Designing an antibody against an AraC family regulator

The surface this antibody covers is a patchwork of helices and loops, carrying both charged and hydrophobic side chains. It belongs to an AraC family transcriptional regulator from Fusicatenibacter, shown here as what may be a single domain.

Target sequence: MIQDLAPKTESDDTPRKIMAYINEHYGDSSLSVTSASEAFSMSSSYLSTYFKKHLDVTFSKYLEGLRIEKACELIRNSDLNIEAIAAEVGYTNSLSFRRAFKKVMGMPPSSYR

Starting antibody Fv: VH: QVQLQQPGSELVRPGASVKLSCKASGYELTGFALHWVKQRPGQGLEWIGNILLVGGNTNYNEKFKRKATLTVDTSSNTAYMELSSLTSEDSAVYFCTVLPEDYWGQGTSVTVSS VL: DVVMTQTPLSLPVSLGDQASISCRSSQSLLDSDGENWLHWYLQKPGQSPKLLIYKASNRASGVPDRFSGSGSGTDFTLKISRVEAEDLGVYFCSQNMNGRPTFGGGTKLEIK

Here is the predicted structure of the unmutated complex.
Amino acid sequence: MIQDLAPKTESDDTPRKIMAYINEHYGDSSLSVTSASEAFSMSSSYLSTYFKKHLDVTFSKYLEGLRIEKACELIRNSDLNIEAIAAEVGYTNSLSFRRAFKKVMGMPPSSYR
Amino acid sequence: QVQLQQPGSELVRPGASVKLSCKASGYELTGFALHWVKQRPGQGLEWIGNILLVGGNTNYNEKFKRKATLTVDTSSNTAYMELSSLTSEDSAVYFCTVLPEDYWGQGTSVTVSS
Amino acid sequence: DVVMTQTPLSLPVSLGDQASISCRSSQSLLDSDGENWLHWYLQKPGQSPKLLIYKASNRASGVPDRFSGSGSGTDFTLKISRVEAEDLGVYFCSQNMNGRPTFGGGTKLEIK
């Protein structure tokens, strides 16, 4: 069946739906191209190519940027320590979070307060 | 190859506004914060603020909150800084950069002149 | 704001001399991972700054080994073991530790 092999939606809707899914699940440390592709019944390679083509950024870079944006909001708007913030935005350990924050922001997360 | 492209100069009148562009290209930059820095001759460098290219979130130096507005057009990977209510104190070179990385735009020289 | 104080403001040298530039911060730049968020740049007239040393002591790609950085916390030093003509210009330190990057006032390295 052609629809079983092709994207499920019109081209304009599918990128927004993938972005909405990422925006809803960024806090899940297991979120990946693979888990997202399963959620959209696509191959991982198709979703990766589709995402890059329509959004001009890789899935991983988009997710990293989103998690760090949400971390900045938590740093400003809450009393959570850095370890708790890392977990809240989807990192399994604080070292990985601090590395990502430093890469994206060019400064350590503790100084952002 | 990573590049930050800025126009070379802008000549503007006092009281007007100017919108400076910084076009980012290169795979590694699309997930980073882009910083803006002001340099006047003899006065050193001042950080204005940053913007995340993916989501558009901004952070400002309090000194510049009423002077500068940072935006991004994600479809063209271009960041913008609008400087408002221009005075001679705004005459400077303005850089976009990814700190501390070695990715700096060439700078835009803004001259505020009647 | 973290105040960054550089000395000297002007450093006249002969080619081949050793040069030393000091940068002092009003607050510690050492983070919980043991990294110092102090960086050194060289800026030549009409050019954008070029990164020399990041995180106090790490040479950026393509920077010759005659450049070295040292220090921790609040006191940092940039050394050039043998000054060459290409090294002339204004050196400045910067910090990214406290969420609002600030810069030293600069040190002009120039020929006597």
């Amino acid at each position: 069946m052609i629809q079983d092999l092709a994207p499920k939606t019109e081209s304009d809707d599918t990128p927004r739906k993938i972005m909405a899914y990422i925006n809803e699940h960024y806090g899940d440390s297991s979120l990946s191209v693979t888990s997202a592709s399963e959620a959209f019944s696509m191959s991982s390679s198709y979703l990766s190519t589709y995402f890059k083509k329509h959004l001009d950024v890789t899935f991983s870079k988009y997710l990293e940027g989103l998690r760090i944006e949400k971390a900045c909001e938590l740093i400003r708007n809450s009393d959570l320590n850095i370890e708790a913030i890392a977990a809240e935005v989807g990192y399994t350990n604080s070292l990985s979070f601090r590395r990502a924050f430093k890469k994206v922001m060019g400064m350590p997360p503790s100084s952002y307060r | 190859q990573v590049q930050l492209q800025q126009p070379g100069s802008e000549l503007v009148r006092p009281g007007a506004s100017v919108k400076l562009s910084c076009k980012a290209s290169g795979y590694e930059l699309t997930g980073f914060a882009l910083h803006w820095v002001k340099q006047r001759p003899g006065q050193g460098l001042e950080w204005i603020g940053n913007i995340l290219l993916v989501g558009g979130n901004t952070n400002y130096n309090e000194k510049f909150k009423r002077k500068a507005t940072l935006t991004v057009d994600t479809s063209s990977n271009t960041a913008y800084m609008e400087l408002s209510s221009l005075t001679s104190e705004d005459s400077a070179v303005y850089f976009c950069t990814v700190l501390p990385e070695d990715y700096w735009g060439q700078g835009t020289s803004v001259t505020v002149s009647s | 704001d973290v105040v960054m104080t550089q000395t000297p403001l002007s450093l006249p040298v002969s080619l081949g001399d050793q040069a030393s530039i000091s940068c002092r911060s009003s607050q510690s730049l050492l983070d919980s991972d043991g990294e110092n968020w102090l960086h050194w740049y060289l800026q030549k007239p009409g050019q954008s700054p070029k990164l020399l040393i990041y995180k106090a002591s790490n040479r950026a790609s393509g920077v010759p080994d005659r450049f070295s950085g040292s220090g921790s916390g609040t006191d940092f030093t940039l050394k050039i073991s043998r000054v060459e003509a290409e090294d002339l210009g204004v050196y400045f330190c910067s910090q990214n530790m406290n969420g609002r990057p600030t810069f030293g006032g600069g040190t002009k390295l120039e020929i006597k």

HC and LC mark the antibody's heavy and light chains, each numbered sequentially. Every structure and binding effect here comes from computation, not experiment. Each candidate is compared with the parent, the best design so far.

1. Q: What does LC D33→Y do? A: It brings a large predicted loss. In CDR-L1, the aspartate forms salt bridges with target R98 and K102, while the tyrosine candidate cannot be placed reliably. Removing that charge pairing is a likely cause.

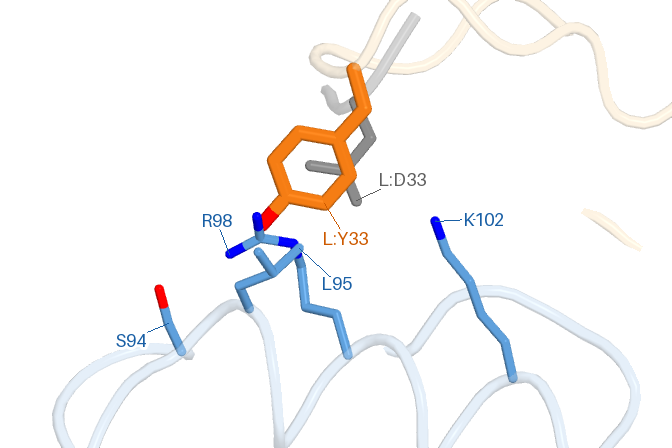
LC D33→Y, overlaid on the parent's pose near target R98 and K102, with the old side chain gray, the new one orange and target residues blue. Here and below, any dashes link polar atoms that lie close in one sampled model; some don't hold up in repeat predictions, and the text doesn't count them.

2. Q: How does LC G99→D fare? A: It is far inferior by the score. This CDR-L3 glycine grazes target M107, S111 and Y112. Aspartate leaves the binding orientation uncertain, perhaps because a charged side chain has no room here.

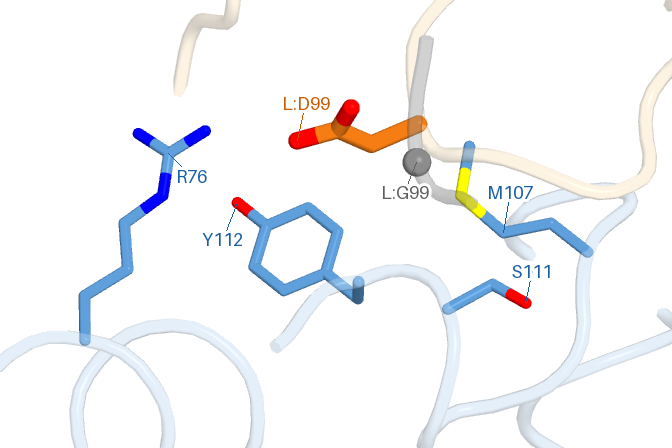
LC G99→D with target M107, S111 and Y112.

3. Q: What about HC G55→D? A: It is predicted to diminish binding sharply. The CDR-H2 glycine hydrogen-bonds through its backbone to target E69, but the candidate yields no dependable model. The loop may need glycine's flexibility, and aspartate could also repel the glutamate.

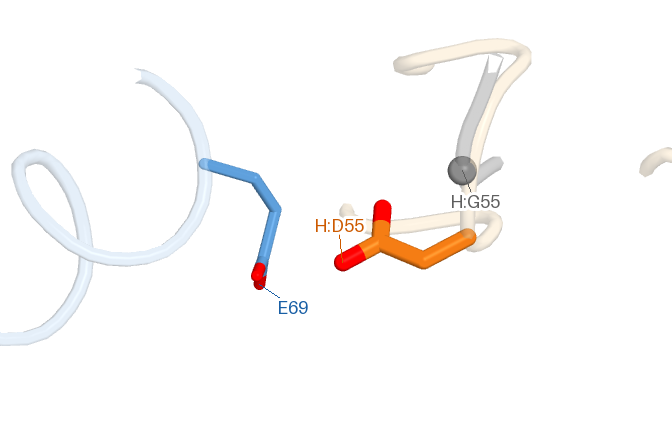
HC G55→D with target E69.

4. Q: What happens with LC D33→S? A: The predicted loss is large. Serine cannot reproduce the salt bridges to target R98 and K102, and no convincing complex emerges. Since small and bulky replacements fare alike, the missing charge probably matters more than size.

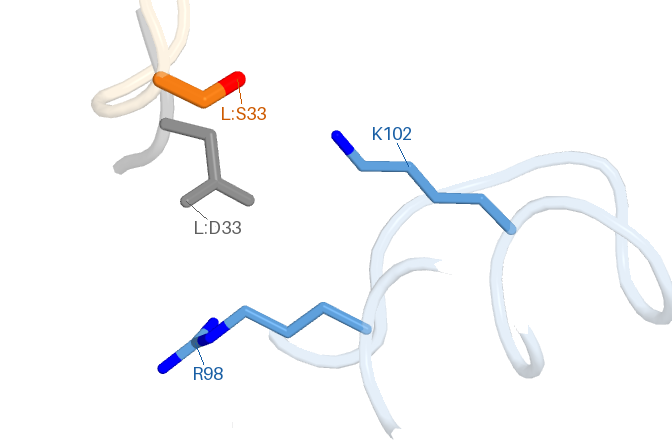
LC D33→S with target R98 and K102.

5. Q: What does HC N57→Y change? A: It gives a large predicted gain. The CDR-H2 asparagine rests against target E69 alone. Tyrosine lies along target E69, C72, E73 and R76, hydrogen-bonding to R76 and, through its backbone, to E69. A broad ring with a polar tip seems to suit this helix face. This candidate becomes the parent.

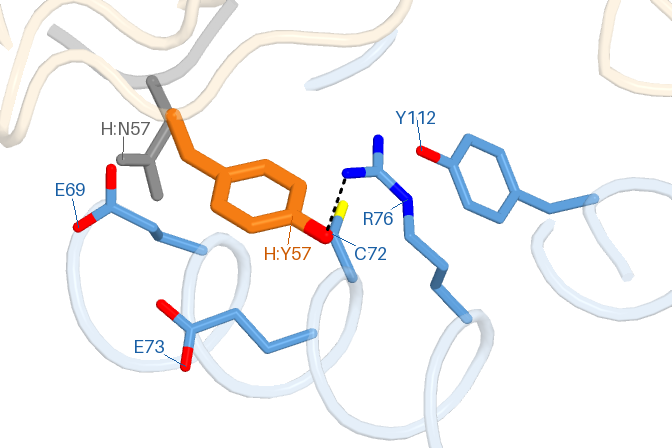
HC N57→Y with target E69, C72, E73 and R76.

6. Q: How does HC G31→E/Y57→E compare? A: The pair is far inferior by the score. In CDR-H1, glutamate turns a glancing contact with target K61 into a salt bridge. HC E57 pairs with target R76, but gives up the ring's broad packing and sits near like-charged target E73. Those costs may outweigh both bridges, though neither substitution is tested alone.

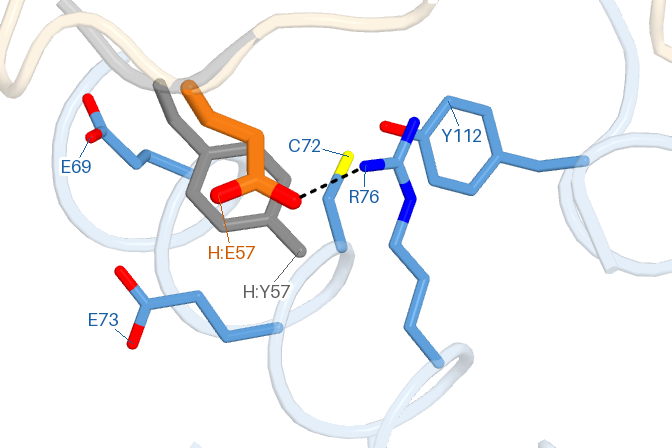
HC Y57→E with target E69, C72, E73 and R76.

7. Q: What follows from LC M97→F? A: A predicted loss. The CDR-L3 backbone keeps its hydrogen bond to target S111, and the ring adds packing against target P108 and S111. These contacts do not explain the decline.

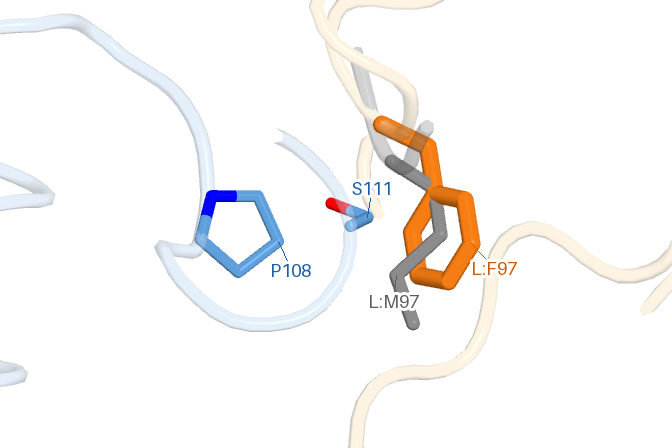
LC M97→F with target P108 and S111.

8. Q: And HC H35→I? A: Predicted binding falls steeply. The CDR-H1 histidine hydrogen-bonds to the backbone of target M105, whereas isoleucine makes no lasting contact. HC Y57 also loses its hold on target R76, suggesting that the histidine helps seat the heavy chain.

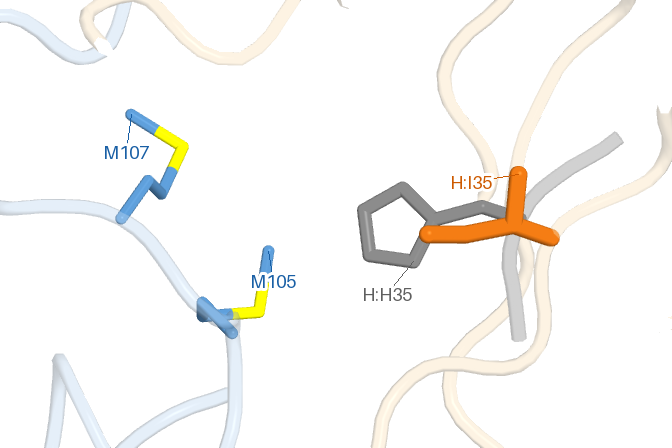
HC H35→I with target M105 and M107.

9. Q: What is the effect of HC L52→Q/Y57→R? A: Together they are predicted to diminish binding. In CDR-H2, glutamine keeps leucine's contacts with target E69 and M105 but loses I68. Arginine forms salt bridges with target E69 and E73, yet drops tyrosine's contacts with C72 and R76. Reduced packing may be responsible, at either position or both.

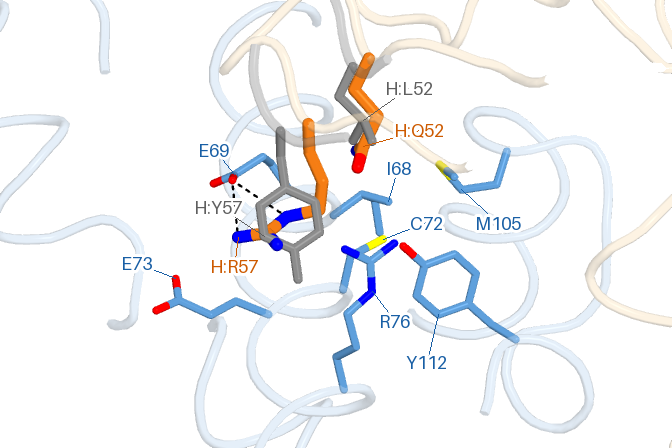
HC L52→Q/Y57→R with target I68, E69, C72, E73, R76 and M105.

10. Q: What comes of HC T30→L/LC D33→Y? A: A large predicted loss. In the parent, the CDR-H1 threonine touches target V57 and the aspartate pairs with target R98 and K102. The candidate has no trustworthy placement. Because LC D33→Y alone did the same to the starting design, this says little about the leucine.

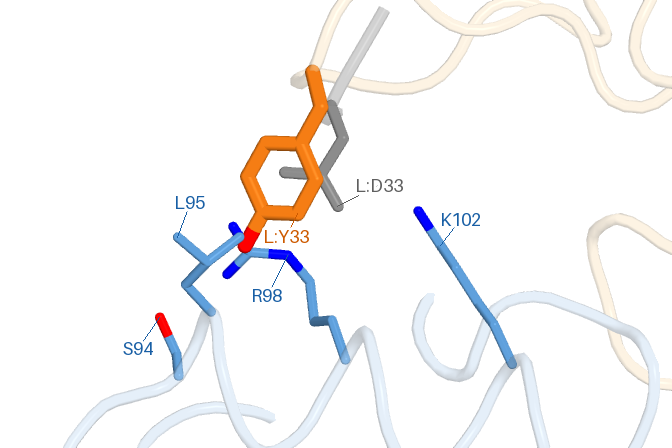
LC D33→Y, overlaid on the parent's pose near target R98 and K102.

11. Q: How does HC T58→E do? A: It is inferior by the score. The CDR-H2 threonine makes a backbone hydrogen bond to target R76, while glutamate merely brushes that arginine and forms no salt bridge. The substitution may shift the loop out of position.

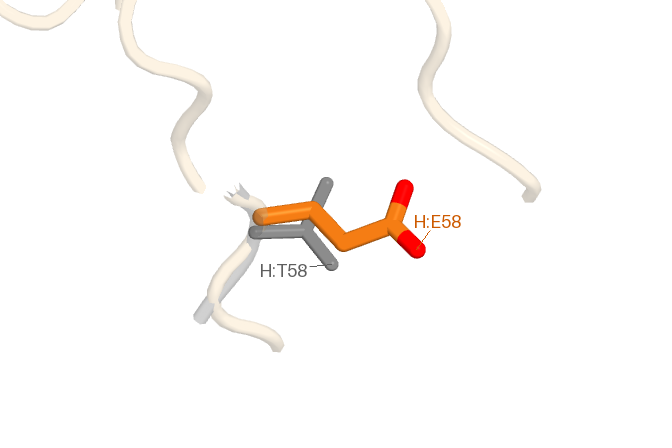
A close-up of HC T58→E.

12. Q: What about HC Y27→L? A: The result is a predicted loss. This CDR-H1 tyrosine has no consistent target contact in the parent, whereas leucine meets target K52 and D56. Elsewhere, HC L52 slips off target I68, but the contacts offer no clear explanation.

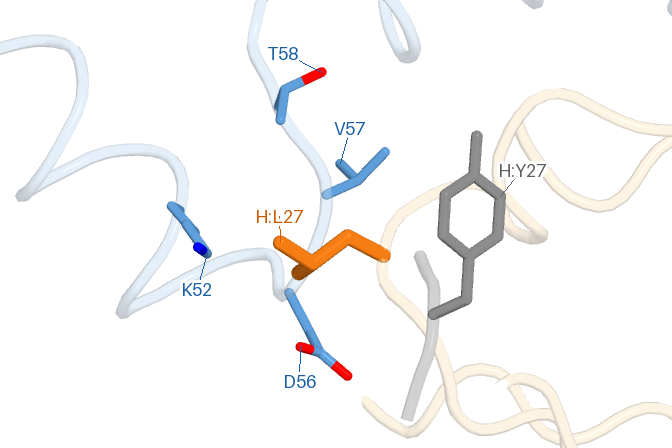
HC Y27→L near target K52 and D56, with the parent overlaid on the candidate's pose.

13. Q: Where does HC N50→R/LC P101→L lead? A: To a large predicted loss. The CDR-H2 asparagine only skims target M105 and M107. Arginine packs against M105 and hydrogen-bonds to target Y112, but approaches the positive target R76. In CDR-L3, leucine loses proline's contact with target M107, and the bond from HC H35 to target M105 also disappears. Repulsion and disturbed packing could both contribute.

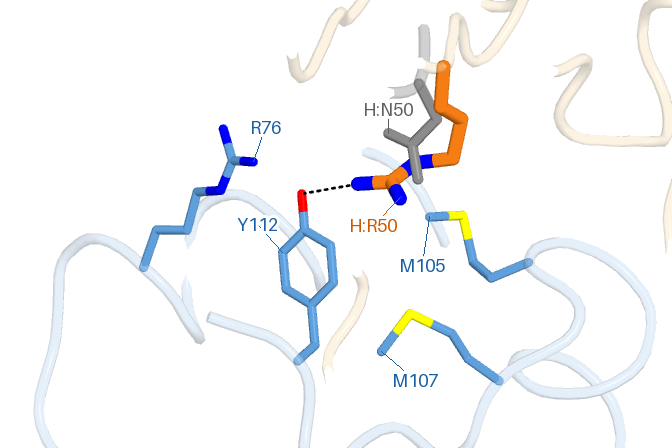
HC N50→R with target R76, M105, M107 and Y112.

14. Q: What does LC S32→D do? A: It is predicted to diminish binding. The CDR-L1 serine lightly touches target R98, but aspartate grazes target S110 instead of pairing with that arginine. HC H35 and LC P101 lose their contacts with target M105 and M107, respectively, hinting that the extra charge shifts the fit.

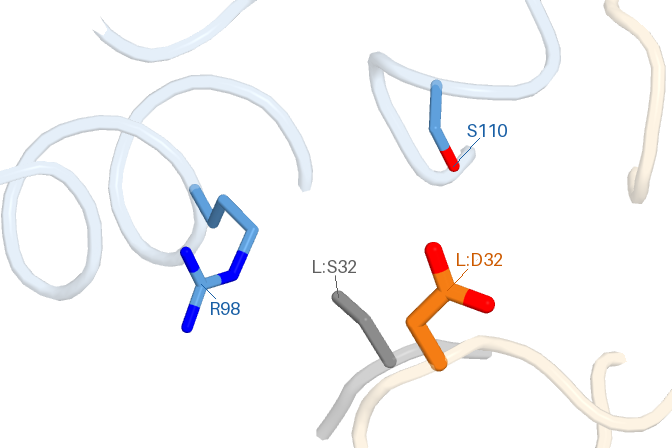
LC S32→D with target R98 and S110.

15. Q: How does HC G55→P/LC D33→G fare? A: It is far inferior by the score, and the model settles on no reliable arrangement. Proline lacks the backbone NH that glycine can offer target E69, while glycine at LC 33 cannot form salt bridges with target R98 and K102. Either change might be enough.

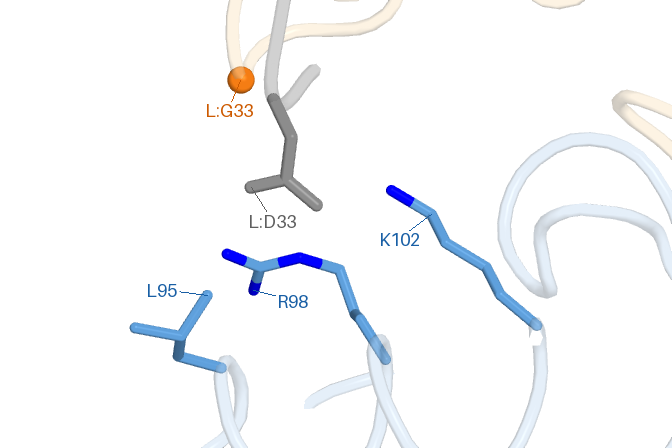
LC D33→G, overlaid on the parent's pose near target R98 and K102.

16. Q: What happens with LC S32→G? A: The score is essentially unchanged, and the parent stays. The faint contact with target R98 disappears, while HC T30 and V54 pick up target Y62 and L66, respectively. Serine's side chain seems dispensable, even though aspartate is a poorer replacement.

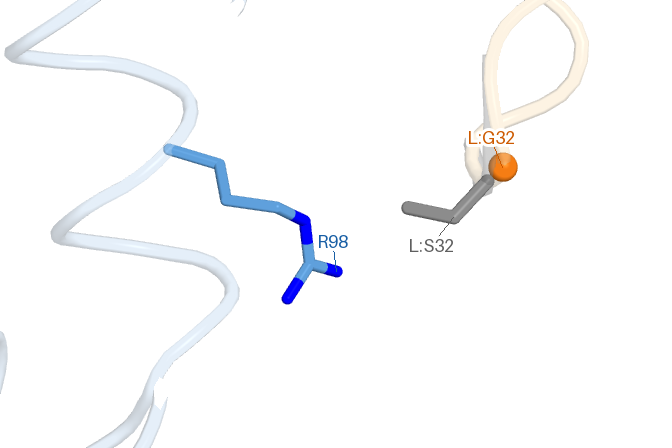
LC S32→G with target R98.

17. Q: What is the effect of HC T30→I/LC N96→S? A: The pair is predicted to boost binding, and both substitutions are kept. Isoleucine preserves threonine's contact with target V57, and serine preserves the CDR-L3 hydrogen bond to the backbone of target G106. HC Y27 gains contact with target T58, and LC M97 with target P108. A more hydrophobic partner may suit the valine, but neither substitution can be credited alone.

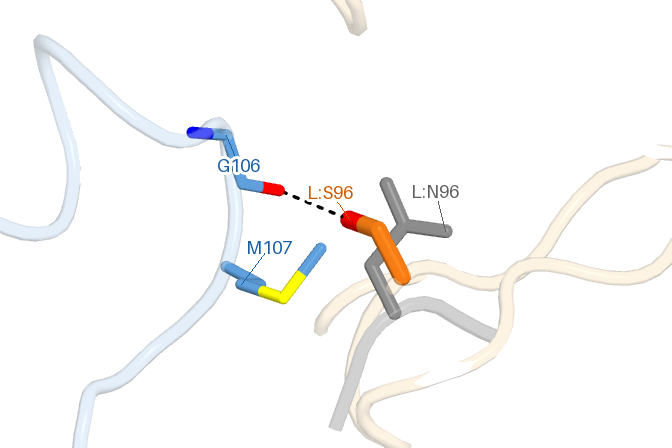
LC N96→S with target G106 and M107.

The best design carries HC T30→I/HC N57→Y/LC N96→S. It is far superior to the start by the score, and its interface is modelled with confidence.

Final sequence: VH: QVQLQQPGSELVRPGASVKLSCKASGYELIGFALHWVKQRPGQGLEWIGNILLVGGYTNYNEKFKRKATLTVDTSSNTAYMELSSLTSEDSAVYFCTVLPEDYWGQGTSVTVSS VL: DVVMTQTPLSLPVSLGDQASISCRSSQSLLDSDGENWLHWYLQKPGQSPKLLIYKASNRASGVPDRFSGSGSGTDFTLKISRVEAEDLGVYFCSQSMNGRPTFGGGTKLEIK

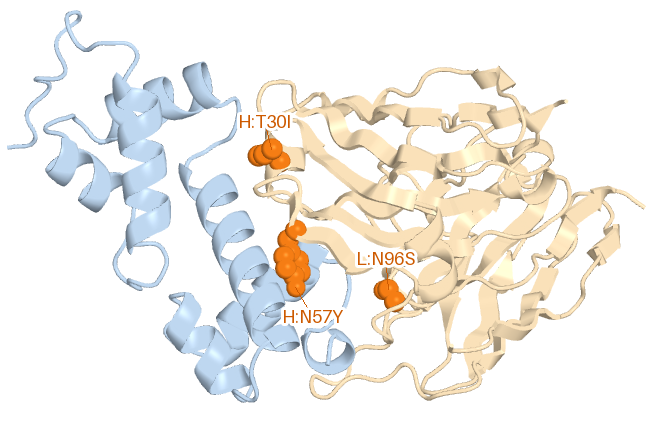
The final complex, with the target pale blue, the antibody pale orange and side chains that differ from the start as orange spheres.

So what does this target want? At target R98 and K102, the predictions favor negative charge, supplied by LC D33, with LC D31 and E35 also pairing with K102. Along the helix from target E69 to R76, they favor tyrosine at HC 57, supported by backbone hydrogen bonds from glycine at HC 55 and threonine at HC 58.

Around target M105 to P108, they favor histidine at HC 35 for its bond to the target backbone, amid hydrophobic packing from HC L52, LC W37 and LC P101. Isoleucine at HC 30 and serine at LC 96 are favored as a pair.

The predictions argue against removing the charge at LC 33, replacing the glycines at HC 55 and LC 99, or adding acids at LC 32 and HC 58. They also warn against chasing contacts for their own sake: both candidates that trade HC Y57 for new salt bridges, each with a second substitution, are predicted to bind less well.